How can a nanobody's loops fit a site that mixes exposed hydrophobic side chains, backbone groups available for hydrogen bonding, and charges of both signs? That is the problem posed by the bacteriophage T5 Orf172 DNA-binding domain-containing protein from Limnohabitans sp. Jir72.

Target sequence: MTMNKLDENLLETMRIPQSLLYNGYGLNTVQCRKAMKEGGFKYSYGVSQCIQCGHTIRTISWNCIHCSPSSIKYESRYREGGYVYIGSSEFLGLIKIGSCKNIKNRINSLRDQKYAGADDWKIIKSMHFTKNSGEIENKILQSLKEYSIEISYKKDGRLQRARELLNCPPAHAFDELNKHILATKRRSL

Starting nanobody: QVQLQESGGGLVQAGGSLRLSCAASGRTSSIFSVGWFRQAPGKEREFVAAINIISGKTYDADSVKGRFAISRDNAKNTVYLQMNSLKPEDTAVYYCAARVVVSESHAESEYQYWGQGTQVTVSS

Co-folded model of the target and the binder:
């Protein structure tokens, strides 16, 4: 099911990235929220219409984002400043693009939680942006979409899937990040 | 579903060499790693060597380190085990195995797909 124009306009106005959206068509609330949590999505679309406004976009807590826009503050650093980083695992032979407020905490978390079954994650490049760090992460992932790979691994006895991995030379990710570094410098000059 | 077919086994004199091949078919894009195991008569199946299909990183059992080399040809969906300086104690049925779930362990329980095996016999 495709997204209606009412929802498309709202997502554009609020600048919510597609990488955080889950298509909830045909699922009930319980099924959709479970799938969102398992997949790391922050919003769903294509679910039942909001009685007050008609939009079909919900947070994990099942708030309509049009009628309860403050709920978005808990879900994303999309417009906020932060680091955009490129992580690498020699064990997997793969890289990860991400954003965070604290590089040290993020890399420790990736290693301690054994993301994608690996505990040898390291940051091979990062840059702080005063704003829009989540948007920049999303744009880089979209530009490198053809290199996306999904890996199955076990965590706490349960099969998990890691979806933010790229099978490409790090130089491809460096080039994309550099485009955003250069764009920021031009605006500040 | 992944299917694996070994080839290249046979009879060889001590000190000689053989190259085993493991051809993969089916959903080969799901394969994370391919390994070789062997089972001698009356013994449990043991790990020999493995290769990560993506990174190319290899792992060898101590008993074969320096003598066996595992490699890959991703274009042919084939993994090779080059066995040099063969000894009578290398005599076994050699199995290739594939895993589609990431793990650091090389226990046979971590491998989901198995070939039928190929016999290697090393004469003294």

Every structure and every effect on binding here comes from computation, not experiment. Numbering runs sequentially along each chain, and residues are the nanobody's unless assigned to the target.

Initially, Phe32 rests on target Phe91 and Leu92, Ile54 meets target Gly93 and Leu94, and Asn52 hydrogen-bonds to the backbone of target Phe91. CDR3 lies against the target strand around Ser152. Each step modifies the working design, meaning the best so far.

What does p.Val101Gly, in CDR3, do?

Prediction: It is expected to reduce affinity greatly. Val101 packs against target Ser152, Tyr153 and Leu159, whereas the glycine variant has no reliable binding mode. Losing the side chain probably removes packing and loosens the loop.

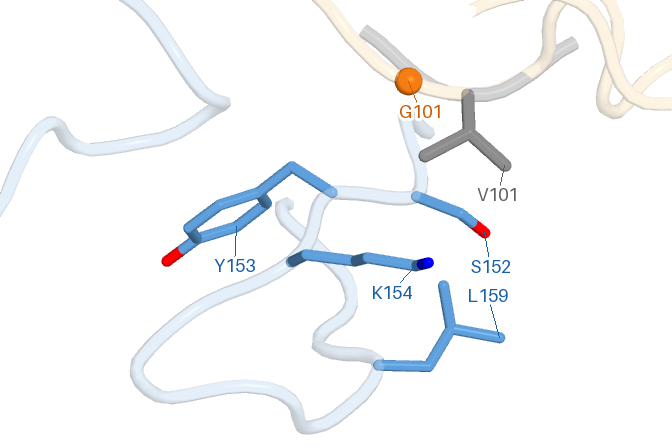
The p.Val101Gly change, with the old residue gray, the new orange, and target Ser152, Tyr153, Lys154 and Leu159 blue. Throughout, dashed lines are the polar contacts of just the one model drawn; a bond that most other predictions lack is treated as absent in the text.

How does p.Ser55Pro in CDR2 fare alongside p.Val101Met?

Prediction: Much lower affinity is expected. Ser55 originally skims the target loop from Glu90 to Gly93, and the variant cannot be placed with confidence. Proline's rigidity or methionine's length could be responsible.

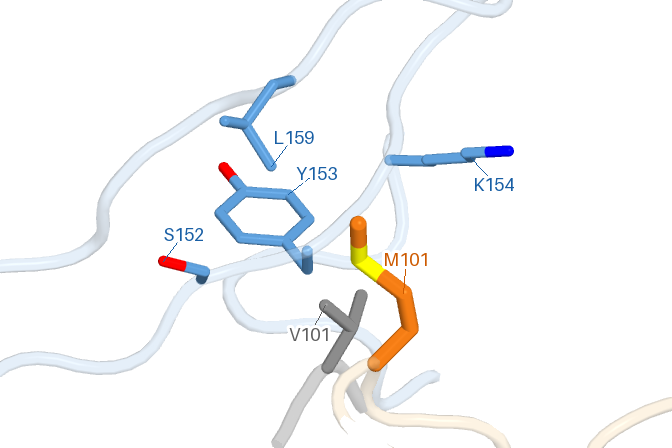
The p.Val101Met change beside target Ser152, Tyr153 and Leu159.

What about p.Ser55Ile alone?

Prediction: This is expected to reduce affinity sharply. No convincing complex forms, suggesting that serine's light contact with the target loop leaves little tolerance for a bulky hydrophobic replacement.

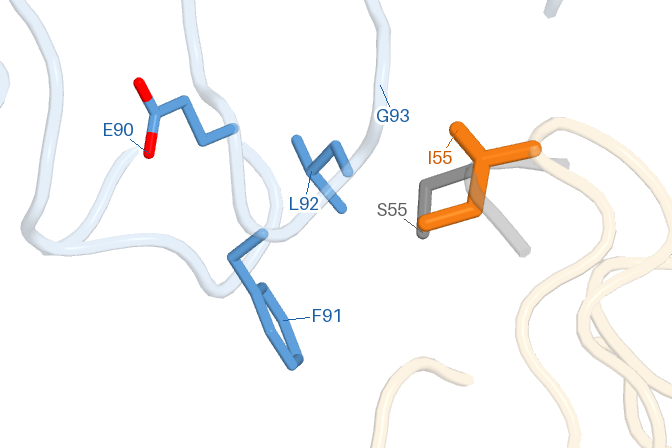
The p.Ser55Ile change beside target Glu90 through Gly93.

What follows from p.Val101Ile with p.Glu104Arg, both in CDR3?

Prediction: The pair is expected to enhance affinity, and both enter the working design. Ile101 keeps target Tyr153 and Leu159 and reaches target Lys154. Glu104 sits near the like-charged target Asp119, whereas Arg104 forms a salt bridge with it and still leans on target Phe91. Turning repulsion into attraction plausibly helps, though neither change is tested alone.

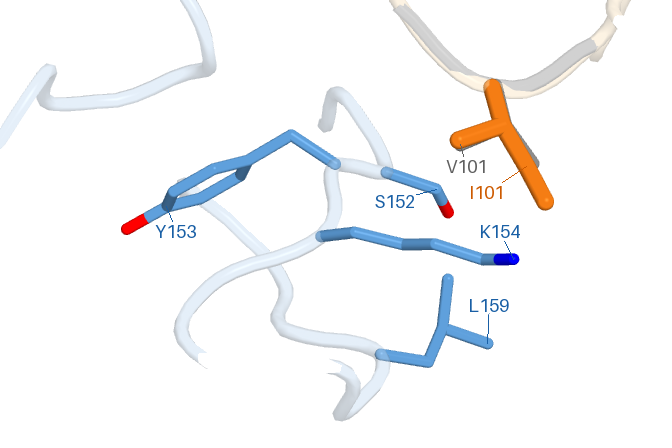
The p.Val101Ile change beside target Tyr153, Lys154 and Leu159.

How do p.Ser55Gln and p.Ile101Met behave together?

Prediction: A large drop in affinity is expected. Both side chains grow longer, one beside target Leu92 and the other against target Tyr153. Without a dependable model of the complex, their effects cannot be separated.

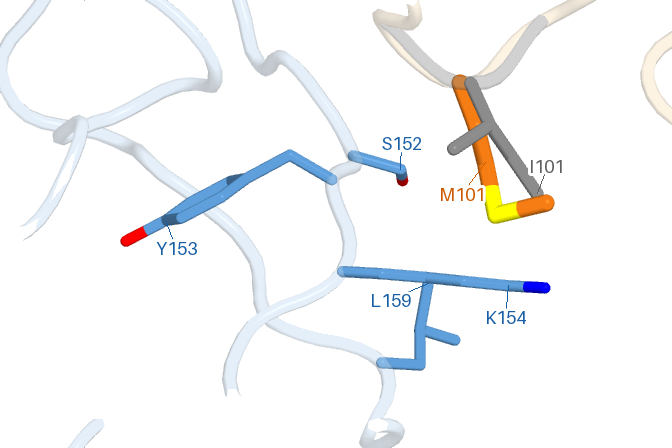
The p.Ile101Met change beside target Tyr153, Lys154 and Leu159.

What happens when CDR3 takes p.Val102Tyr and p.Ser103Lys?

Prediction: They are expected to reduce affinity severely. Val102 nestles among target Phe91, Leu92, Gly117 and Ile151 and shares a backbone hydrogen bond with target Ser152, while Ser103 only grazes target Phe91. The variant finds no credible fit. Tyrosine may overfill valine's space, although the added charge could also matter.

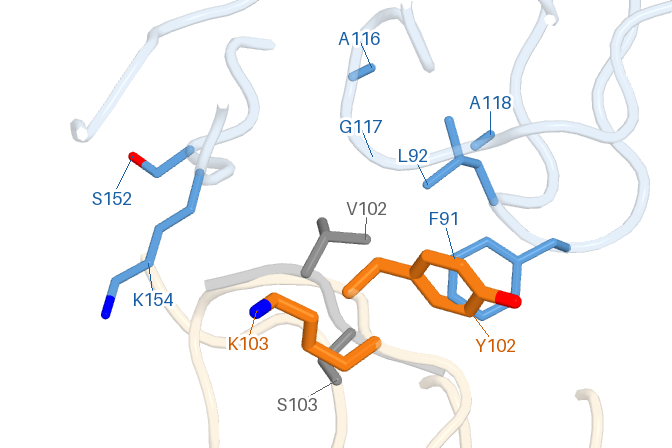
The p.Val102Tyr and p.Ser103Lys variant laid onto the earlier pose, near target Phe91, Leu92, Gly117 and Ser152.

What is the effect of p.Lys57Leu in CDR2?

Prediction: It is expected to enhance affinity and is carried forward. Lysine scarcely reaches target Glu90, but leucine packs against target Phe91, and Ser55 gains a hydrogen bond to that residue's backbone. Covering more of the aromatic ring with hydrocarbon is a likely benefit.

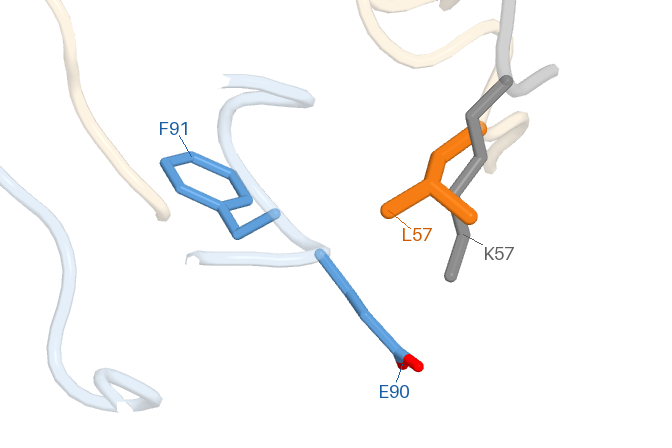
The p.Lys57Leu change beside target Glu90 and Phe91.

How does the isomer swap p.Ile101Leu fare?

Prediction: Affinity is expected to fall steeply. Leucine retains target Ser152 and Lys154 but loses target Tyr153 and Leu159. Contacts shift elsewhere too: Ile54 gains target Ile149, while Phe32 and Ser55 lose their hold on target Phe91. Where this side chain branches seems to influence how the whole nanobody sits.

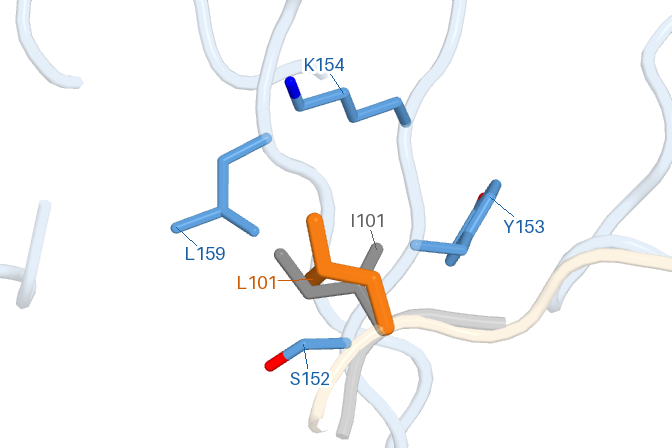
The p.Ile101Leu change beside target Ser152, Tyr153, Lys154 and Leu159.

What comes of p.Ser55Tyr plus p.Ile101Thr?

Prediction: The combination is expected to reduce affinity greatly. It replaces a serine hydrogen-bonded to target Phe91 with a large ring, and makes the side chain facing target Tyr153 and Leu159 more polar. Either might explain why no trustworthy complex emerges.

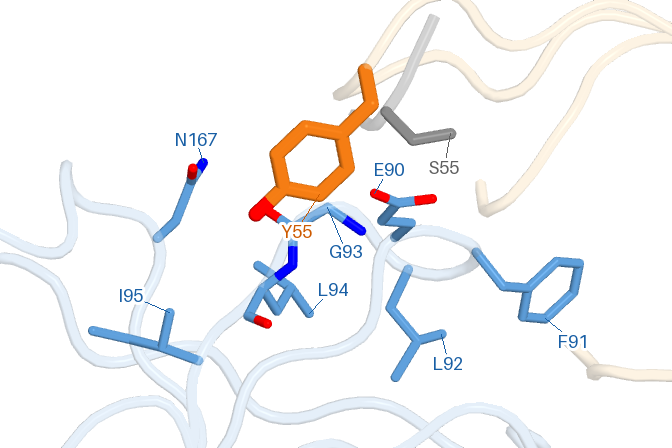
The p.Ser55Tyr change laid onto the earlier pose, near target Glu90 through Ile95.

And p.Ser55Asp with p.Tyr59Lys, both in CDR2?

Prediction: Far weaker binding is expected. The variant's placement is uncertain. Aspartate might be repelled by target Glu90, but the replacement of Tyr59, which brushes target Phe91, could contribute too.

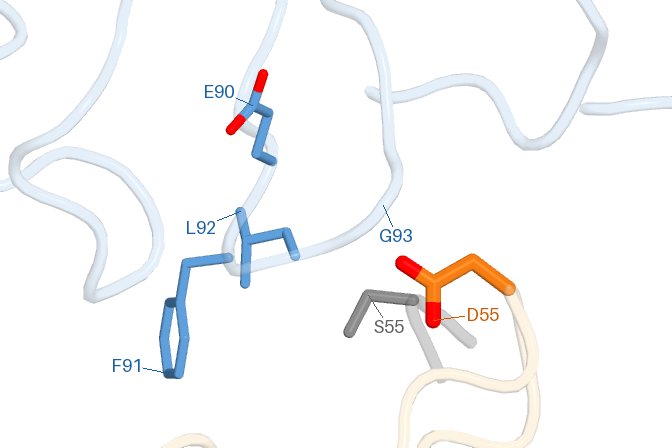
The p.Ser55Asp change beside target Glu90 through Gly93.

What does p.Val100Asn do in CDR3?

Prediction: Affinity is expected to stay about level, and the working design keeps valine. Either residue makes only glancing contact with target Ser152, which may explain the tolerance, even though Phe32 loses its packing against target Leu92.

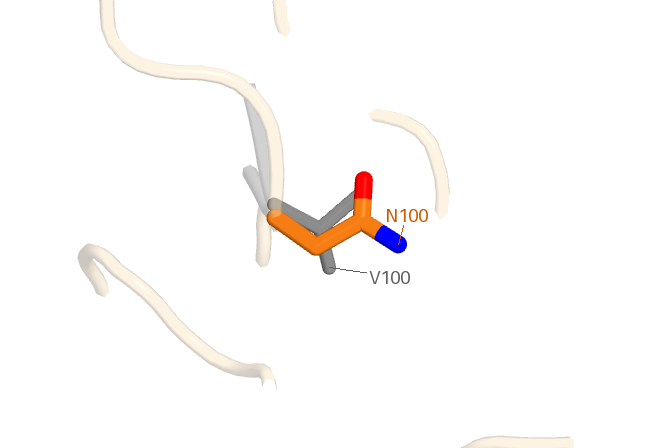
The p.Val100Asn change, with no target residue close enough to draw.

How does the CDR3 pair p.Arg99Gln and p.Tyr111Phe perform?

Prediction: It is expected to enhance affinity, so both changes are kept. One removes a charge and the other a hydroxyl, but neither position steadily touches the target before or after. Ser55 loses its hydrogen bond, and Val102 its packing against target Leu92. The contacts do not explain this gain.

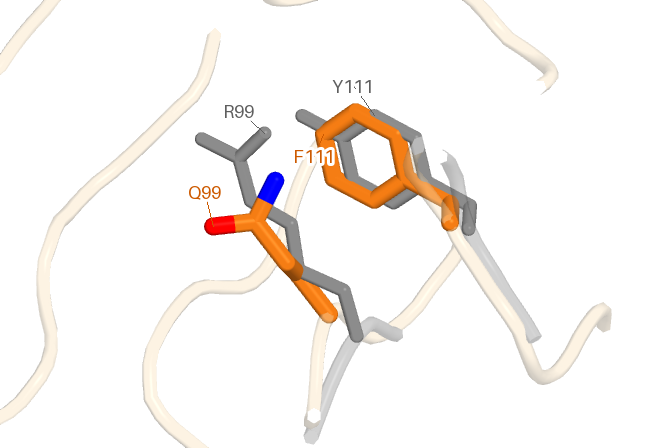
The p.Arg99Gln and p.Tyr111Phe changes, with no target residue close enough to draw.

What results from p.Leu57Lys together with p.Ile101Leu?

Prediction: Reduced affinity is expected. Position 57 lets go of target Phe91, and Leu101 trades target Tyr153 and Leu159 for target Ser152 and Lys154. Earlier single changes suggest that both losses of hydrophobic packing count.

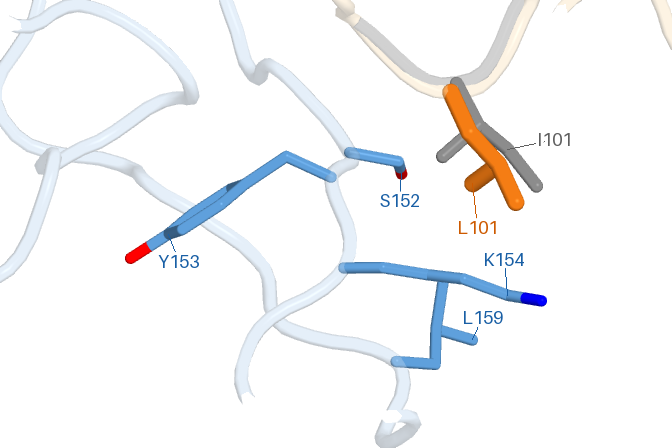
The p.Ile101Leu change near target Ser152, Tyr153, Lys154 and Leu159.

What if p.Val100Leu accompanies p.Ile101Thr?

Prediction: This step is expected to reduce affinity. Leu100 remains at the fringe of target Ser152, and Thr101 still meets target Tyr153 and Leu159. Ser55 even regains its hydrogen bond. Threonine may be too polar for these neighbours, though the pairing leaves that unproven.

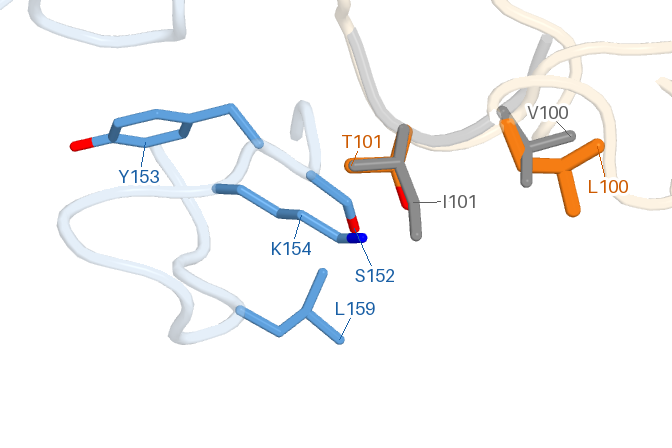
The p.Ile101Thr and p.Val100Leu changes near target Ser152, Tyr153 and Leu159.

How does p.Phe32Leu in CDR1 combine with p.Ser55Thr?

Prediction: Affinity is expected to decline. Position 32 leaves target Phe91 and Leu92 for target Ile151, while Thr55 touches the target as lightly as serine does. Asn52 also loses its hydrogen bond. The missing aromatic ring, the extra methyl group, or both may be at fault.

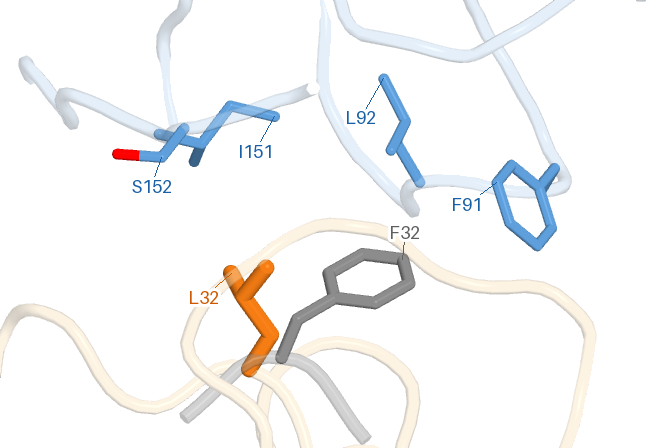
The p.Phe32Leu change beside target Phe91, Leu92 and Ile151.

What does p.Ser55Leu do by itself?

Prediction: It is expected to reduce affinity greatly. Leucine adds packing against target Leu92 and Gly93, but Asn52 loses its hydrogen bond to target Phe91, and Arg104 no longer packs against target Asp119. The new bulk apparently disturbs more than it contributes.

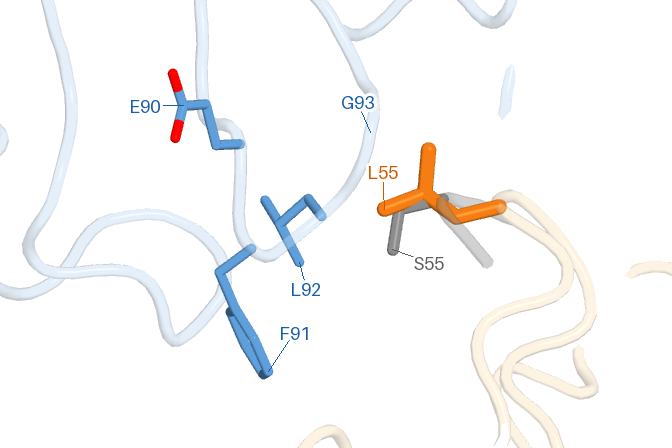
The p.Ser55Leu change beside target Glu90 through Gly93.

What about p.Ile54Tyr in CDR2 with p.Ser103Ile in CDR3?

Prediction: Essentially unchanged affinity is expected, and neither is adopted. Tyr54 keeps target Gly93 and Leu94 and adds target Ile149 and Asn167, while position 103 still only grazes target Phe91. Ser55 recovers its hydrogen bond, but Arg104 loses packing against target Asp119, so gains and losses may cancel.

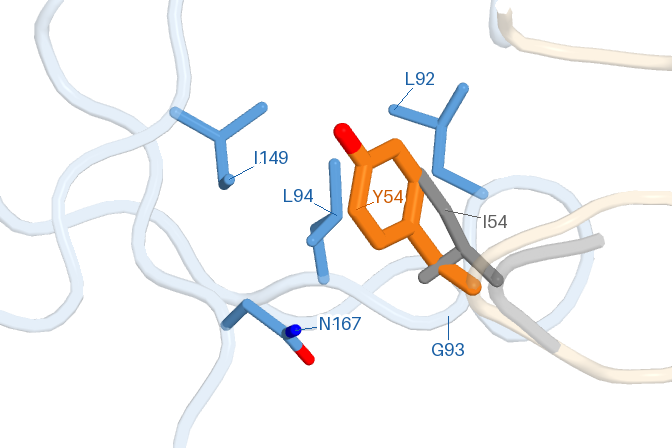
The p.Ile54Tyr change beside target Gly93, Leu94, Ile149 and Asn167.

The best design overall carries p.Lys57Leu, p.Arg99Gln, p.Val101Ile, p.Glu104Arg and p.Tyr111Phe. Its interface is confidently modelled, and its expected affinity is far above that of the start.

Final nanobody: QVQLQESGGGLVQAGGSLRLSCAASGRTSSIFSVGWFRQAPGKEREFVAAINIISGLTYDADSVKGRFAISRDNAKNTVYLQMNSLKPEDTAVYYCAAQVIVSRSHAESEFQYWGQGTQVTVSS

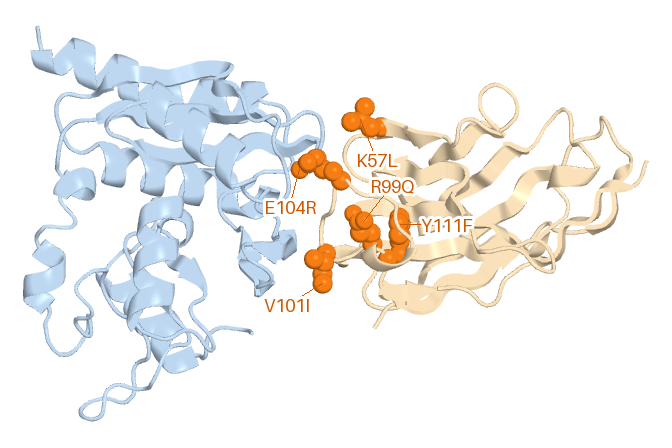
The whole final complex, with the target pale blue, the nanobody pale orange, and side chains that differ from the start as orange spheres.

The predictions favor a binder that surrounds target Phe91 with hydrophobic side chains: aromatic Phe32, aliphatic Leu57 and compact Val102. Hydrogen bonds to the target's backbone accompany this packing, from Asn52 to target Phe91 and from Val102 to target Ser152. Position 101 suits a hydrophobic, beta-branched residue against target Tyr153 and Leu159, and position 54 appears to accept isoleucine or tyrosine against target Gly93 and Leu94. Arg104 complements target Asp119 despite lying near target Lys114, although it, like Gln99 and Phe111, is supported only as part of a pair.

The predictions argue against glycine or leucine at 101, lysine at 57, and bulky hydrophobic residues at 55. Every variant that replaces Ser55 fares worse, so small, polar serine is the favored choice there. Methionine or threonine at 101, tyrosine at 102 and leucine at 32 also look unfavorable, though each is seen only alongside another change.